Student: The target is a toxin of the death-on-curing family, from a type II toxin-antitoxin system in a Nitrososphaerota archaeon.

Target sequence: MPEQVRYLTAEEIIEINKRVLSEIKVKRADSHRVASRKKVEDALAEVLEQEGDVYWKAATLLVGLIKAHAFDSGNRRTAYAATKVFLEANGKKLDIDVQPKVLAGIREGFYQTREVMEWLKGRGIRAFVRP

Starting design, a 93-residue minibinder: GEEEEEEEELEEFWRELRGIKSEKDAKEFLRRNASYLFGEGEGESDVEVSDSEVKQFSRFMRQAKSPDDVEDVLEFFADDDDPELEKLLARYV

Structure prediction before any mutation:
Amino acid sequence: MPEQVRYLTAEEIIEINKRVLSEIKVKRADSHRVASRKKVEDALAEVLEQEGDVYWKAATLLVGLIKAHAFDSGNRRTAYAATKVFLEANGKKLDIDVQPKVLAGIREGFYQTREVMEWLKGRGIRAFVRP
Amino acid sequence: GEEEEEEEELEEFWRELRGIKSEKDAKEFLRRNASYLFGEGEGESDVEVSDSEVKQFSRFMRQAKSPDDVEDVLEFFADDDDPELEKLLARYV
Repeated sequence: MPEQVRYLTAEEIIEINKRVLSEIKVKRADSHRVASRKKVEDALAEVLEQEGDVYWKAATLLVGLIKAHAFDSGNRRTAYAATKVFLEANGKKLDIDVQPKVLAGIREGFYQTREVMEWLKGRGIRAFVRP
Repeated sequence: GEEEEEEEELEEFWRELRGIKSEKDAKEFLRRNASYLFGEGEGESDVEVSDSEVKQFSRFMRQAKSPDDVEDVLEFFADDDDPELEKLLARYV
């Protein structure tokens, strides 16, 4: 039986994108940068369909948002931040530090989602090797 | 010509990047190169970078050991489907 899970909404993920973009404030850039709300919704739908614990769903979310390219800017930062919020909303702690190389590997399809799940649990991950 | 100016701008970008030794250097780099990295603002006066982002960028850049590592850091902070940034980085791989 899947555990009862608190899911993020598309609106919450869009707000997270706004937050990460605001950490590098451009004086004239106050416009919302959603390229496709549908892409956010599709990524969330895949998470909802998964059977598994909260870490499996978190890995699905991270991989899905990185590959969806739903935003004009901040896609990787948004994906990592949303995954952190999701885990914390479900009583888990994301104690690992973000690693740009790992996110690049996710973007390139180098890792299986199970490997990403284990990484989120703090169990390490093999180094991304470019072809 | 225009091709020579582009090459000079690329050389300056890499010179600045290689010169990042501190959080102060990292902050100036982010402010001066915001157009390349974020596609926003026009020059230094239009960009404010949070202390947490400067610290994170500085840490990642000090840990970078190869052009690929630098590319990973820049793509993390920049939009990852920016073809101009990818062209820029590919010249140093």

How does it sit?

Tutor: Binder Asp46, Glu48 and Ser50 pair backbone to backbone with target Lys27, Lys25 and Glu23. Binder Phe60, Val73 and Phe76 gather around target Pro100, and several binder acids face basic target residues. Every structure and binding outcome here is a prediction, with no measurement behind it.

Student: Binder Glu75, in helix 4, forms a salt bridge with target Arg76. What does Glu75Met do?

Tutor: Predicted binding is unchanged, so the start remains the working design. Methionine only grazes Arg76, suggesting the bridge is dispensable.

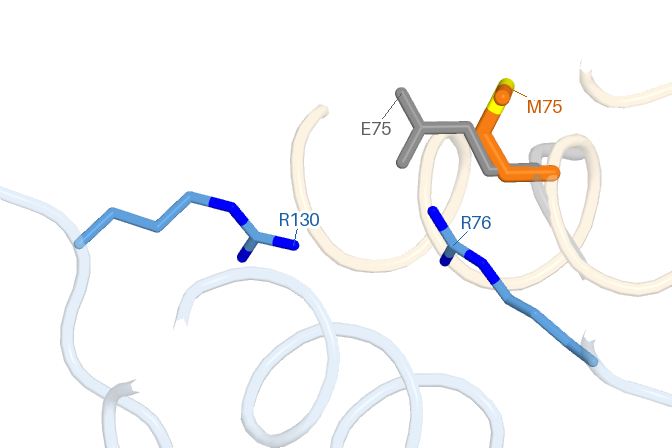
Glu75Met near target Arg76 and Arg130, with the old side chain gray, the new one orange and target residues blue. Only one of the repeated predictions is pictured each time, with dashes for its possible hydrogen bonds; the description keeps to bonds found in a majority of the models.

Student: Binder Glu53, in helix 3, lies against target Glu23 and Ile24 and bridges to Arg77. What about Glu53Ala?

Tutor: Computed binding goes up, and this mutant becomes the working design. Alanine keeps the packing on Glu23 and Ile24. Removing a negative charge beside Glu23 probably outweighs losing the bridge.

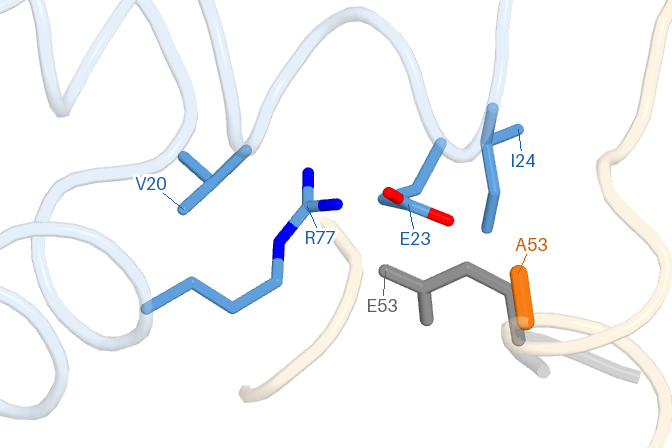
Glu53Ala with target Val20, Glu23, Ile24 and Arg77.

Student: Next are two loop swaps, Glu44Asp and Asp81Lys. Binder Glu44 has no lasting contact, while Asp81 hydrogen-bonds to target His69.

Tutor: The calculation has no preference, so neither is kept. Asp44 stays clear of the target and Lys81 merely brushes His69, so that hydrogen bond seems inessential.

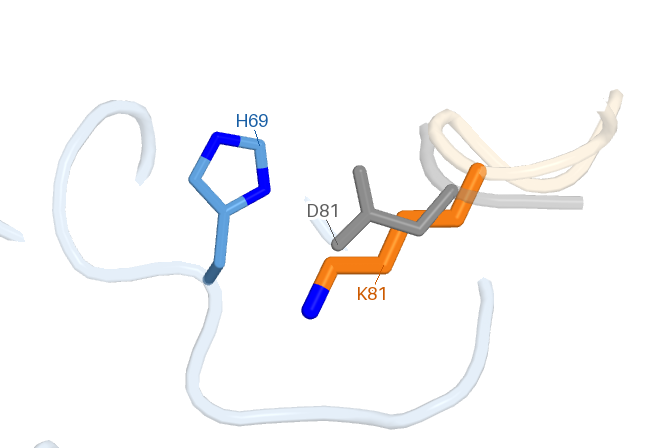
Asp81Lys beside target His69.

Student: Binder loop residue Asp80 pairs with target Arg76. What if Asp80Glu lengthens it?

Tutor: Predicted binding holds level, and Asp80 stays. Glutamate keeps the bridge and adds packing on Arg76, but binder Glu42 loses its bridge to target Arg28.

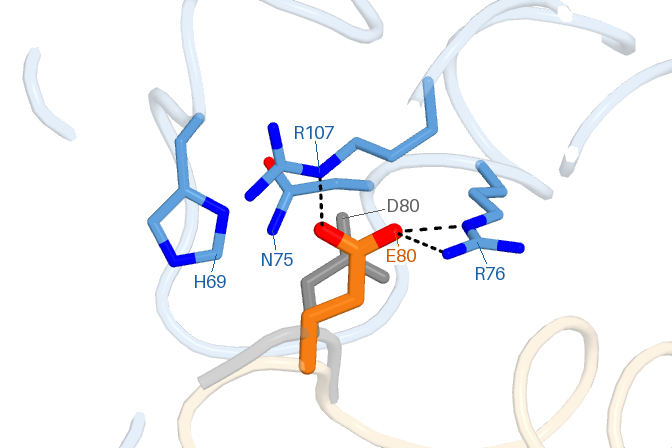
Asp80Glu among target His69, Asn75, Arg76 and Arg107.

Student: And Gly39Tyr with Glu42Trp, in the loop after helix 2? Binder Gly39 makes no regular contact, and Glu42 has that bridge to target Arg28.

Tutor: Computed binding hardly moves, and the working design stands. Tyr39 hydrogen-bonds to the backbone of target Ile24 and rests on Val26, while Trp42 lies against Arg28. These gains may simply offset the lost bridge.

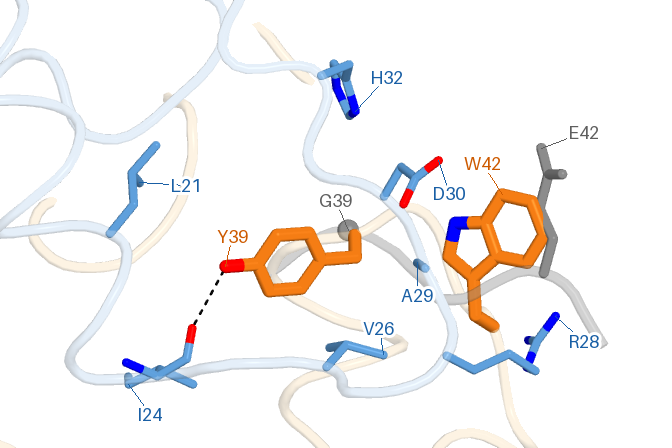
Gly39Tyr and Glu42Trp near target Ile24, Val26 and Arg28.

Student: Binder loop residue Glu40 skims target Arg28 and His32, and Asp68 in helix 4 leans on target Arg130. How do Glu40Asp and Asp68Tyr fare?

Tutor: They leave predicted binding about the same and are dropped. Tyr68 still meets Arg130. Asp40 gains a bridge to Arg28 as binder Glu42 loses its own, apparently an even trade.

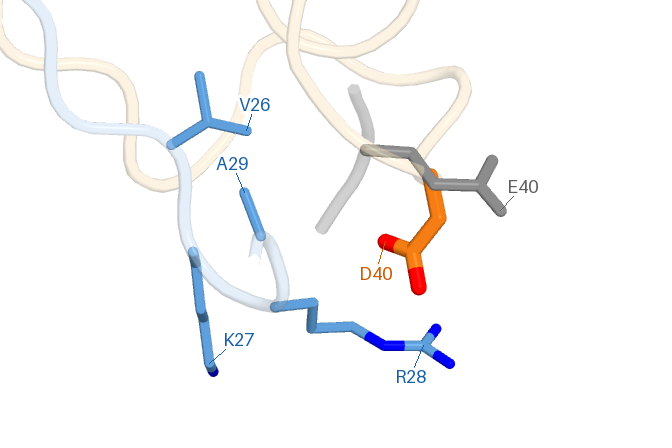
Glu40Asp with target Val26, Lys27, Arg28 and Ala29.

Student: Now Glu44Trp with Ser50Asn. Binder Glu44 is off the interface, while Ser50, just past the strand, hydrogen-bonds to target Glu23 in addition to their backbone pairing.

Tutor: This mutant is expected to be a weaker binder and is set aside. Trp44 settles on target Val26, Lys27 and Arg28, and the bridge from binder Glu42 goes. Asn50 keeps the backbone pairing but loses the other hydrogen bonds. Serine's hydroxyl may matter, though either swap could be responsible.

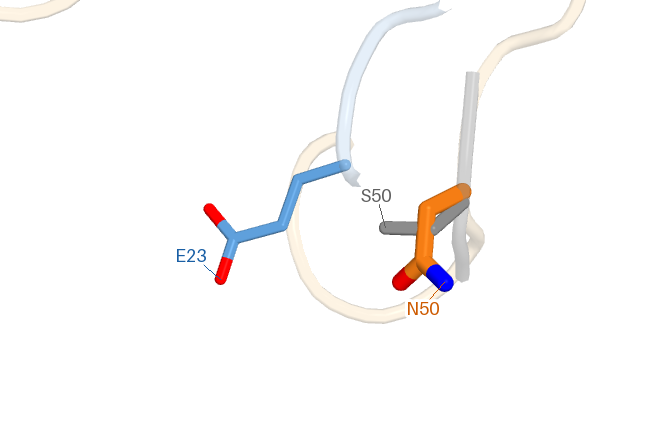
Ser50Asn beside target Glu23.

Student: What about Gly41Ala with Asp80Gly? Binder Gly41 only grazes target Val26, and Asp80 bridges to target Arg76.

Tutor: Predicted binding is unchanged, so neither carries forward. Ala41 brushes target Arg28, and Gly80 loses contact. Binder Asp79 picks up a hydrogen bond to the backbone of target Asn75, which may compensate.

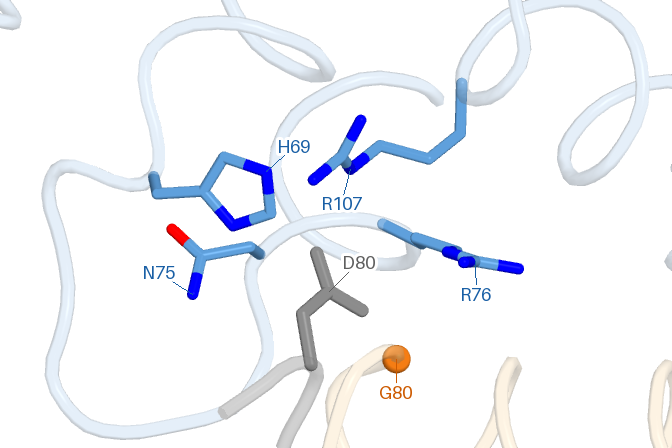
Asp80Gly with target His69, Asn75, Arg76 and Arg107.

Student: Binder Phe38, in helix 2, rests on target Ile24, and Glu42 pairs with target Arg28. What comes of Phe38Tyr with Glu42Val?

Tutor: The calculation favors the pair, and both enter the working design. Tyr38 covers Ile24 and Val26 and makes a hydrogen bond with Arg28 involving the backbone. Val42 also meets target Val26, while binder Asp79 now bridges to Arg28. Better cover of this hydrophobic strand is a plausible reason, though the credit cannot be divided.

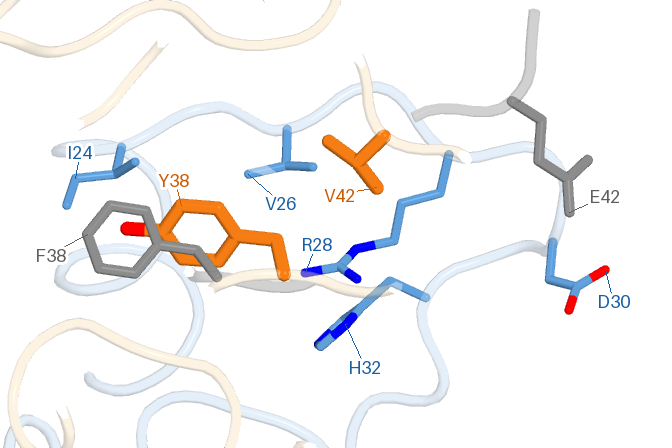
Phe38Tyr and Glu42Val near target Ile24, Val26 and Arg28.

Student: Then Phe60His with Asp68Leu? Binder Phe60, in helix 3, sits on target Val98 and Pro100, and Asp68 on target Arg130.

Tutor: Computed binding goes down sharply, and both are discarded. The new residues touch the same partners, but binder Glu71 loses its bridge to Arg130. Polar histidine may suit the hydrophobic Val98 and Pro100 poorly, although Leu68 could share the blame.

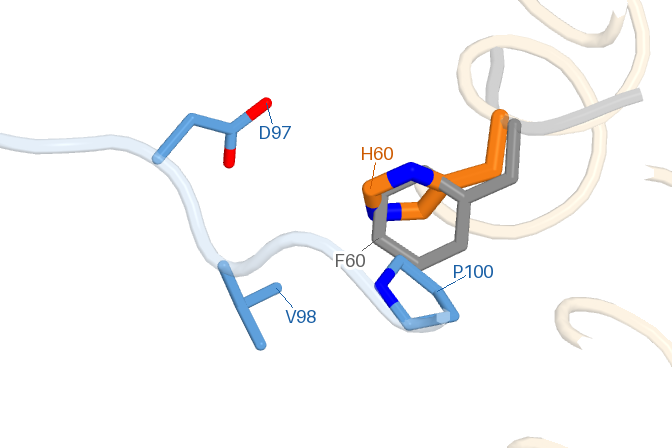
Phe60His with target Asp97, Val98 and Pro100.

Student: In helix 4, binder Glu71 bridges to target Arg130. Asp72 bridges to target Lys101 and Arg130 and lies against Pro100 and Ala104. What do Glu71Lys and Asp72Ala do?

Tutor: Predicted binding is stronger, making this the working design. Lys71 scarcely reaches Arg130, Ala72 rests on Pro100 and Lys101, and binder Asp68 now bridges to Arg130. Thinning a crowded cluster of acids may help, as may removing a charge beside Pro100, but neither swap is seen alone.

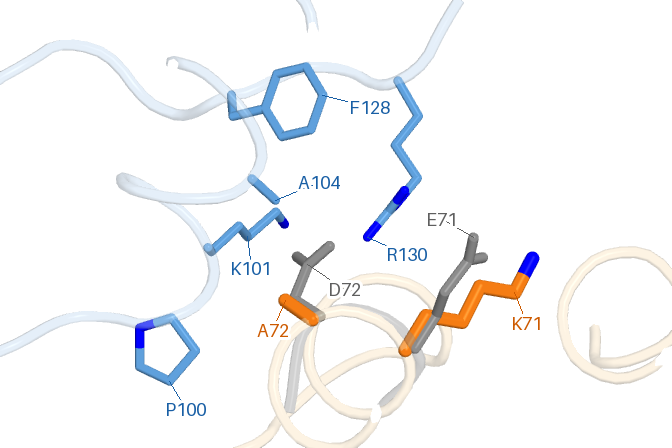
Asp72Ala and Glu71Lys near target Pro100, Lys101, Ala104 and Arg130.

Student: What about Phe60Leu alone, where the binder's ring lies on target Val98 and Pro100?

Tutor: Computed binding stays level, so Phe60 remains. Leucine covers the same residues, suggesting that an aromatic ring is unnecessary.

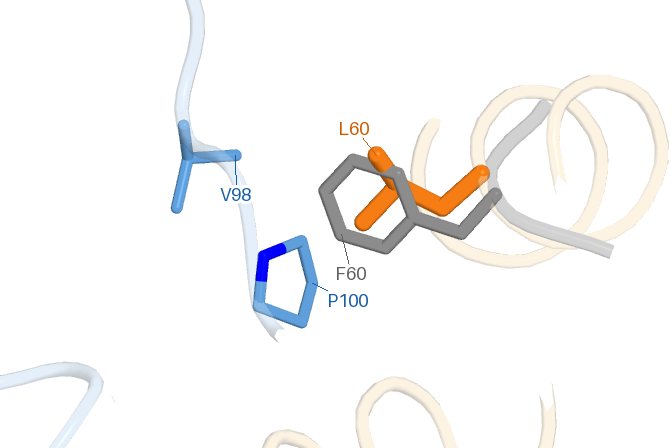
Phe60Leu against target Val98 and Pro100.

Student: Binder Glu75 now bridges to both target Arg76 and Arg130. How does Glu75Leu do?

Tutor: It makes no real difference to predicted binding and is not kept. Like methionine, leucine just grazes Arg76, so these bridges appear to contribute little on balance.

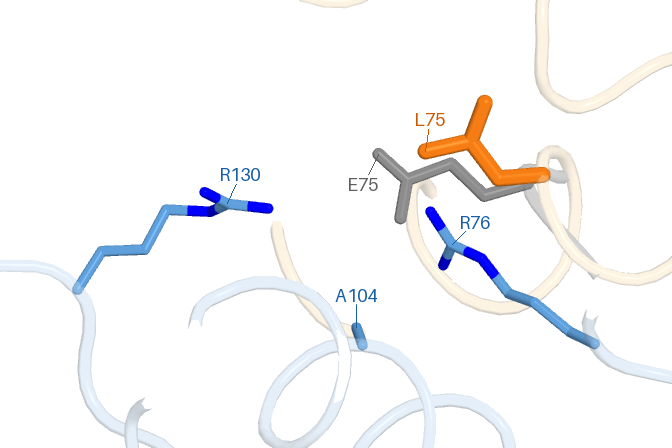
Glu75Leu with target Arg76, Ala104 and Arg130.

Student: And Ala72Ser, where the binder's alanine touches target Pro100 and Lys101?

Tutor: The calculation rates them alike, and alanine stays. Serine keeps the packing and adds a hydrogen bond to target Arg130. A small, uncharged residue seems sufficient.

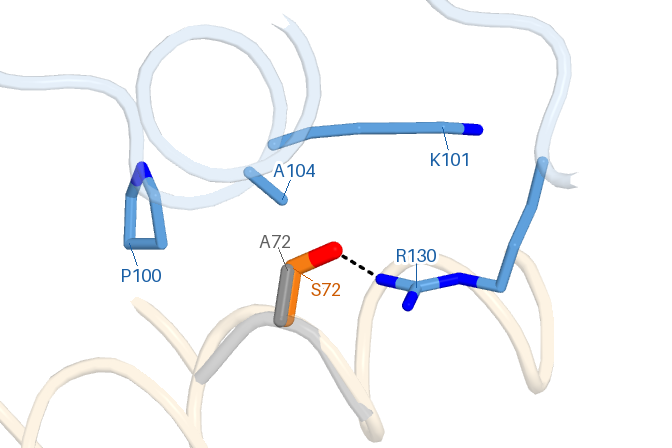
Ala72Ser among target Pro100, Lys101, Ala104 and Arg130.

Student: Next, Ala53Asp with Phe76Ile. Binder Ala53 touches target Glu23 and Ile24, while Phe76 in helix 4 nestles among target Arg76, Arg77, Val98, Pro100 and Leu103.

Tutor: Predicted binding is greatly reduced, so the working design stands. Asp53 bridges to Arg77 but puts a negative charge back beside Glu23. Ile76 no longer reaches Arg76 or Val98, and binder Phe77 loses its hold on Ile24 and Arg77. Repulsion and a poorly filled pocket could both contribute.

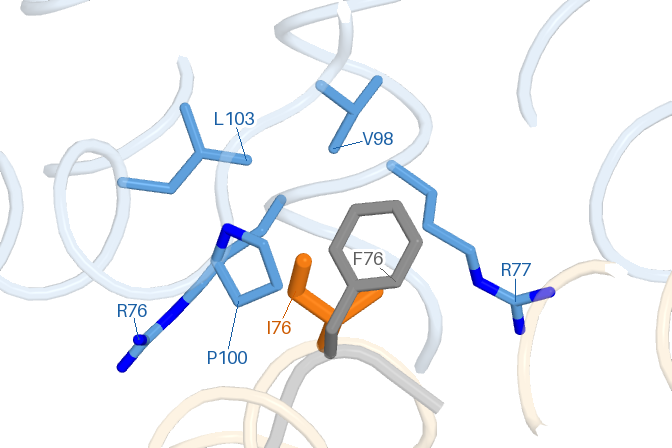
Phe76Ile with target Arg76, Arg77, Val98, Pro100 and Leu103.

Student: What about Asp46Leu with Ser50Val? These binder residues flank the strand and pair with the backbones of target Lys27 and Glu23, with Ser50 making further hydrogen bonds to Glu23.

Tutor: This mutant is disfavored by the calculation and dropped. Both backbone pairings survive, but Val50, like Asn50, lacks the further bonds. That again points toward serine's hydroxyl, though losing an acid near Lys27 might also hurt.

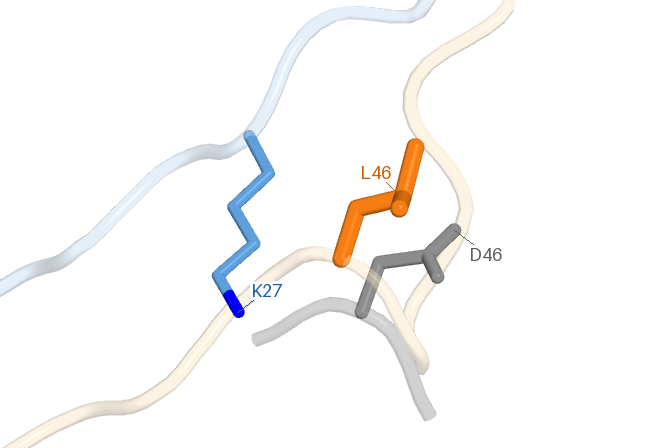
Asp46Leu beside target Lys27.

Student: And Trp14Phe together with Phe60Leu? Binder Trp14, in helix 1, has no lasting target contact, and Phe60 still sits on target Val98 and Pro100.

Tutor: Predicted binding is improved, and both swaps are kept. Leu60 covers the same patch, and Phe14 stays off the interface. Since Phe60Leu alone is neutral, the gain seems to need Trp14Phe, by itself or in combination. The contacts do not explain it.

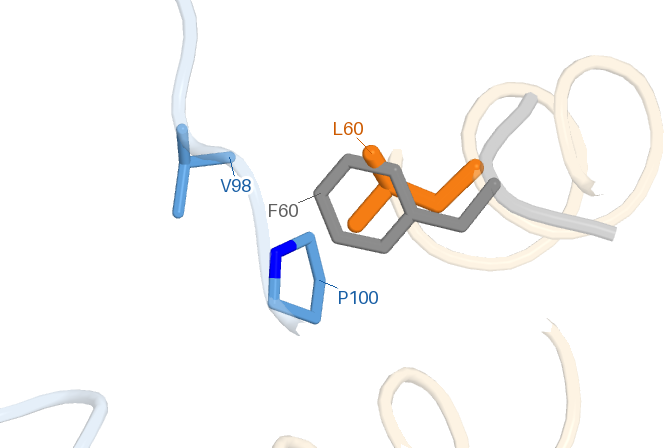
Phe60Leu with target Val98 and Pro100.

Student: Which design comes out best overall?

Tutor: That last mutant, carrying Trp14Phe, Phe38Tyr, Glu42Val, Glu53Ala, Phe60Leu, Glu71Lys and Asp72Ala. Its predicted binding is far stronger than the starting design's, and its interface is modelled with confidence.

Final sequence: GEEEEEEEELEEFFRELRGIKSEKDAKEFLRRNASYLYGEGVGESDVEVSDSAVKQFSRLMRQAKSPDDVKAVLEFFADDDDPELEKLLARYV

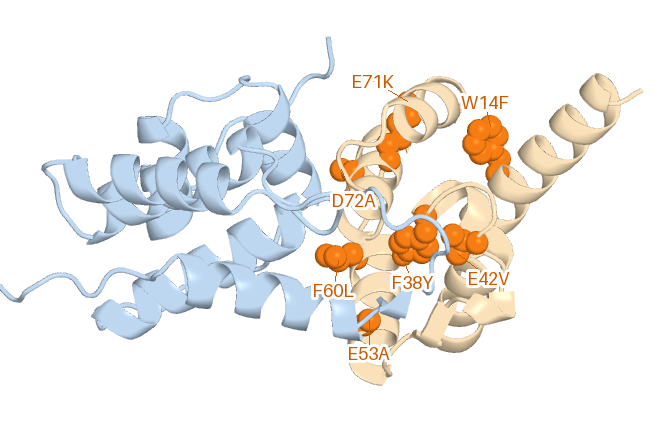
The whole final complex, with the target pale blue, the binder pale orange and the side chains that differ from the start as orange spheres.

Student: So what does this target want from a binder?

Tutor: The predictions favor backbone pairing along target Glu23 to Lys27, with serine at binder position 50 and with Tyr38 and Val42 covering target Ile24 and Val26. Around target Val98, Pro100 and Leu103, they favor phenylalanine at binder 76, leucine or phenylalanine at 60, and a small uncharged residue at 72. Binder acids such as Asp68, Glu75 and Asp79 to Asp81 meet the target's arginines, though the charges at 75, 80 and 81 appear individually replaceable.

The clearest thing to avoid is an acid at binder 53, beside target Glu23, where alanine is favored. Histidine at 60, isoleucine at 76 and replacements for Ser50 also look unpromising, although each appears only alongside another swap.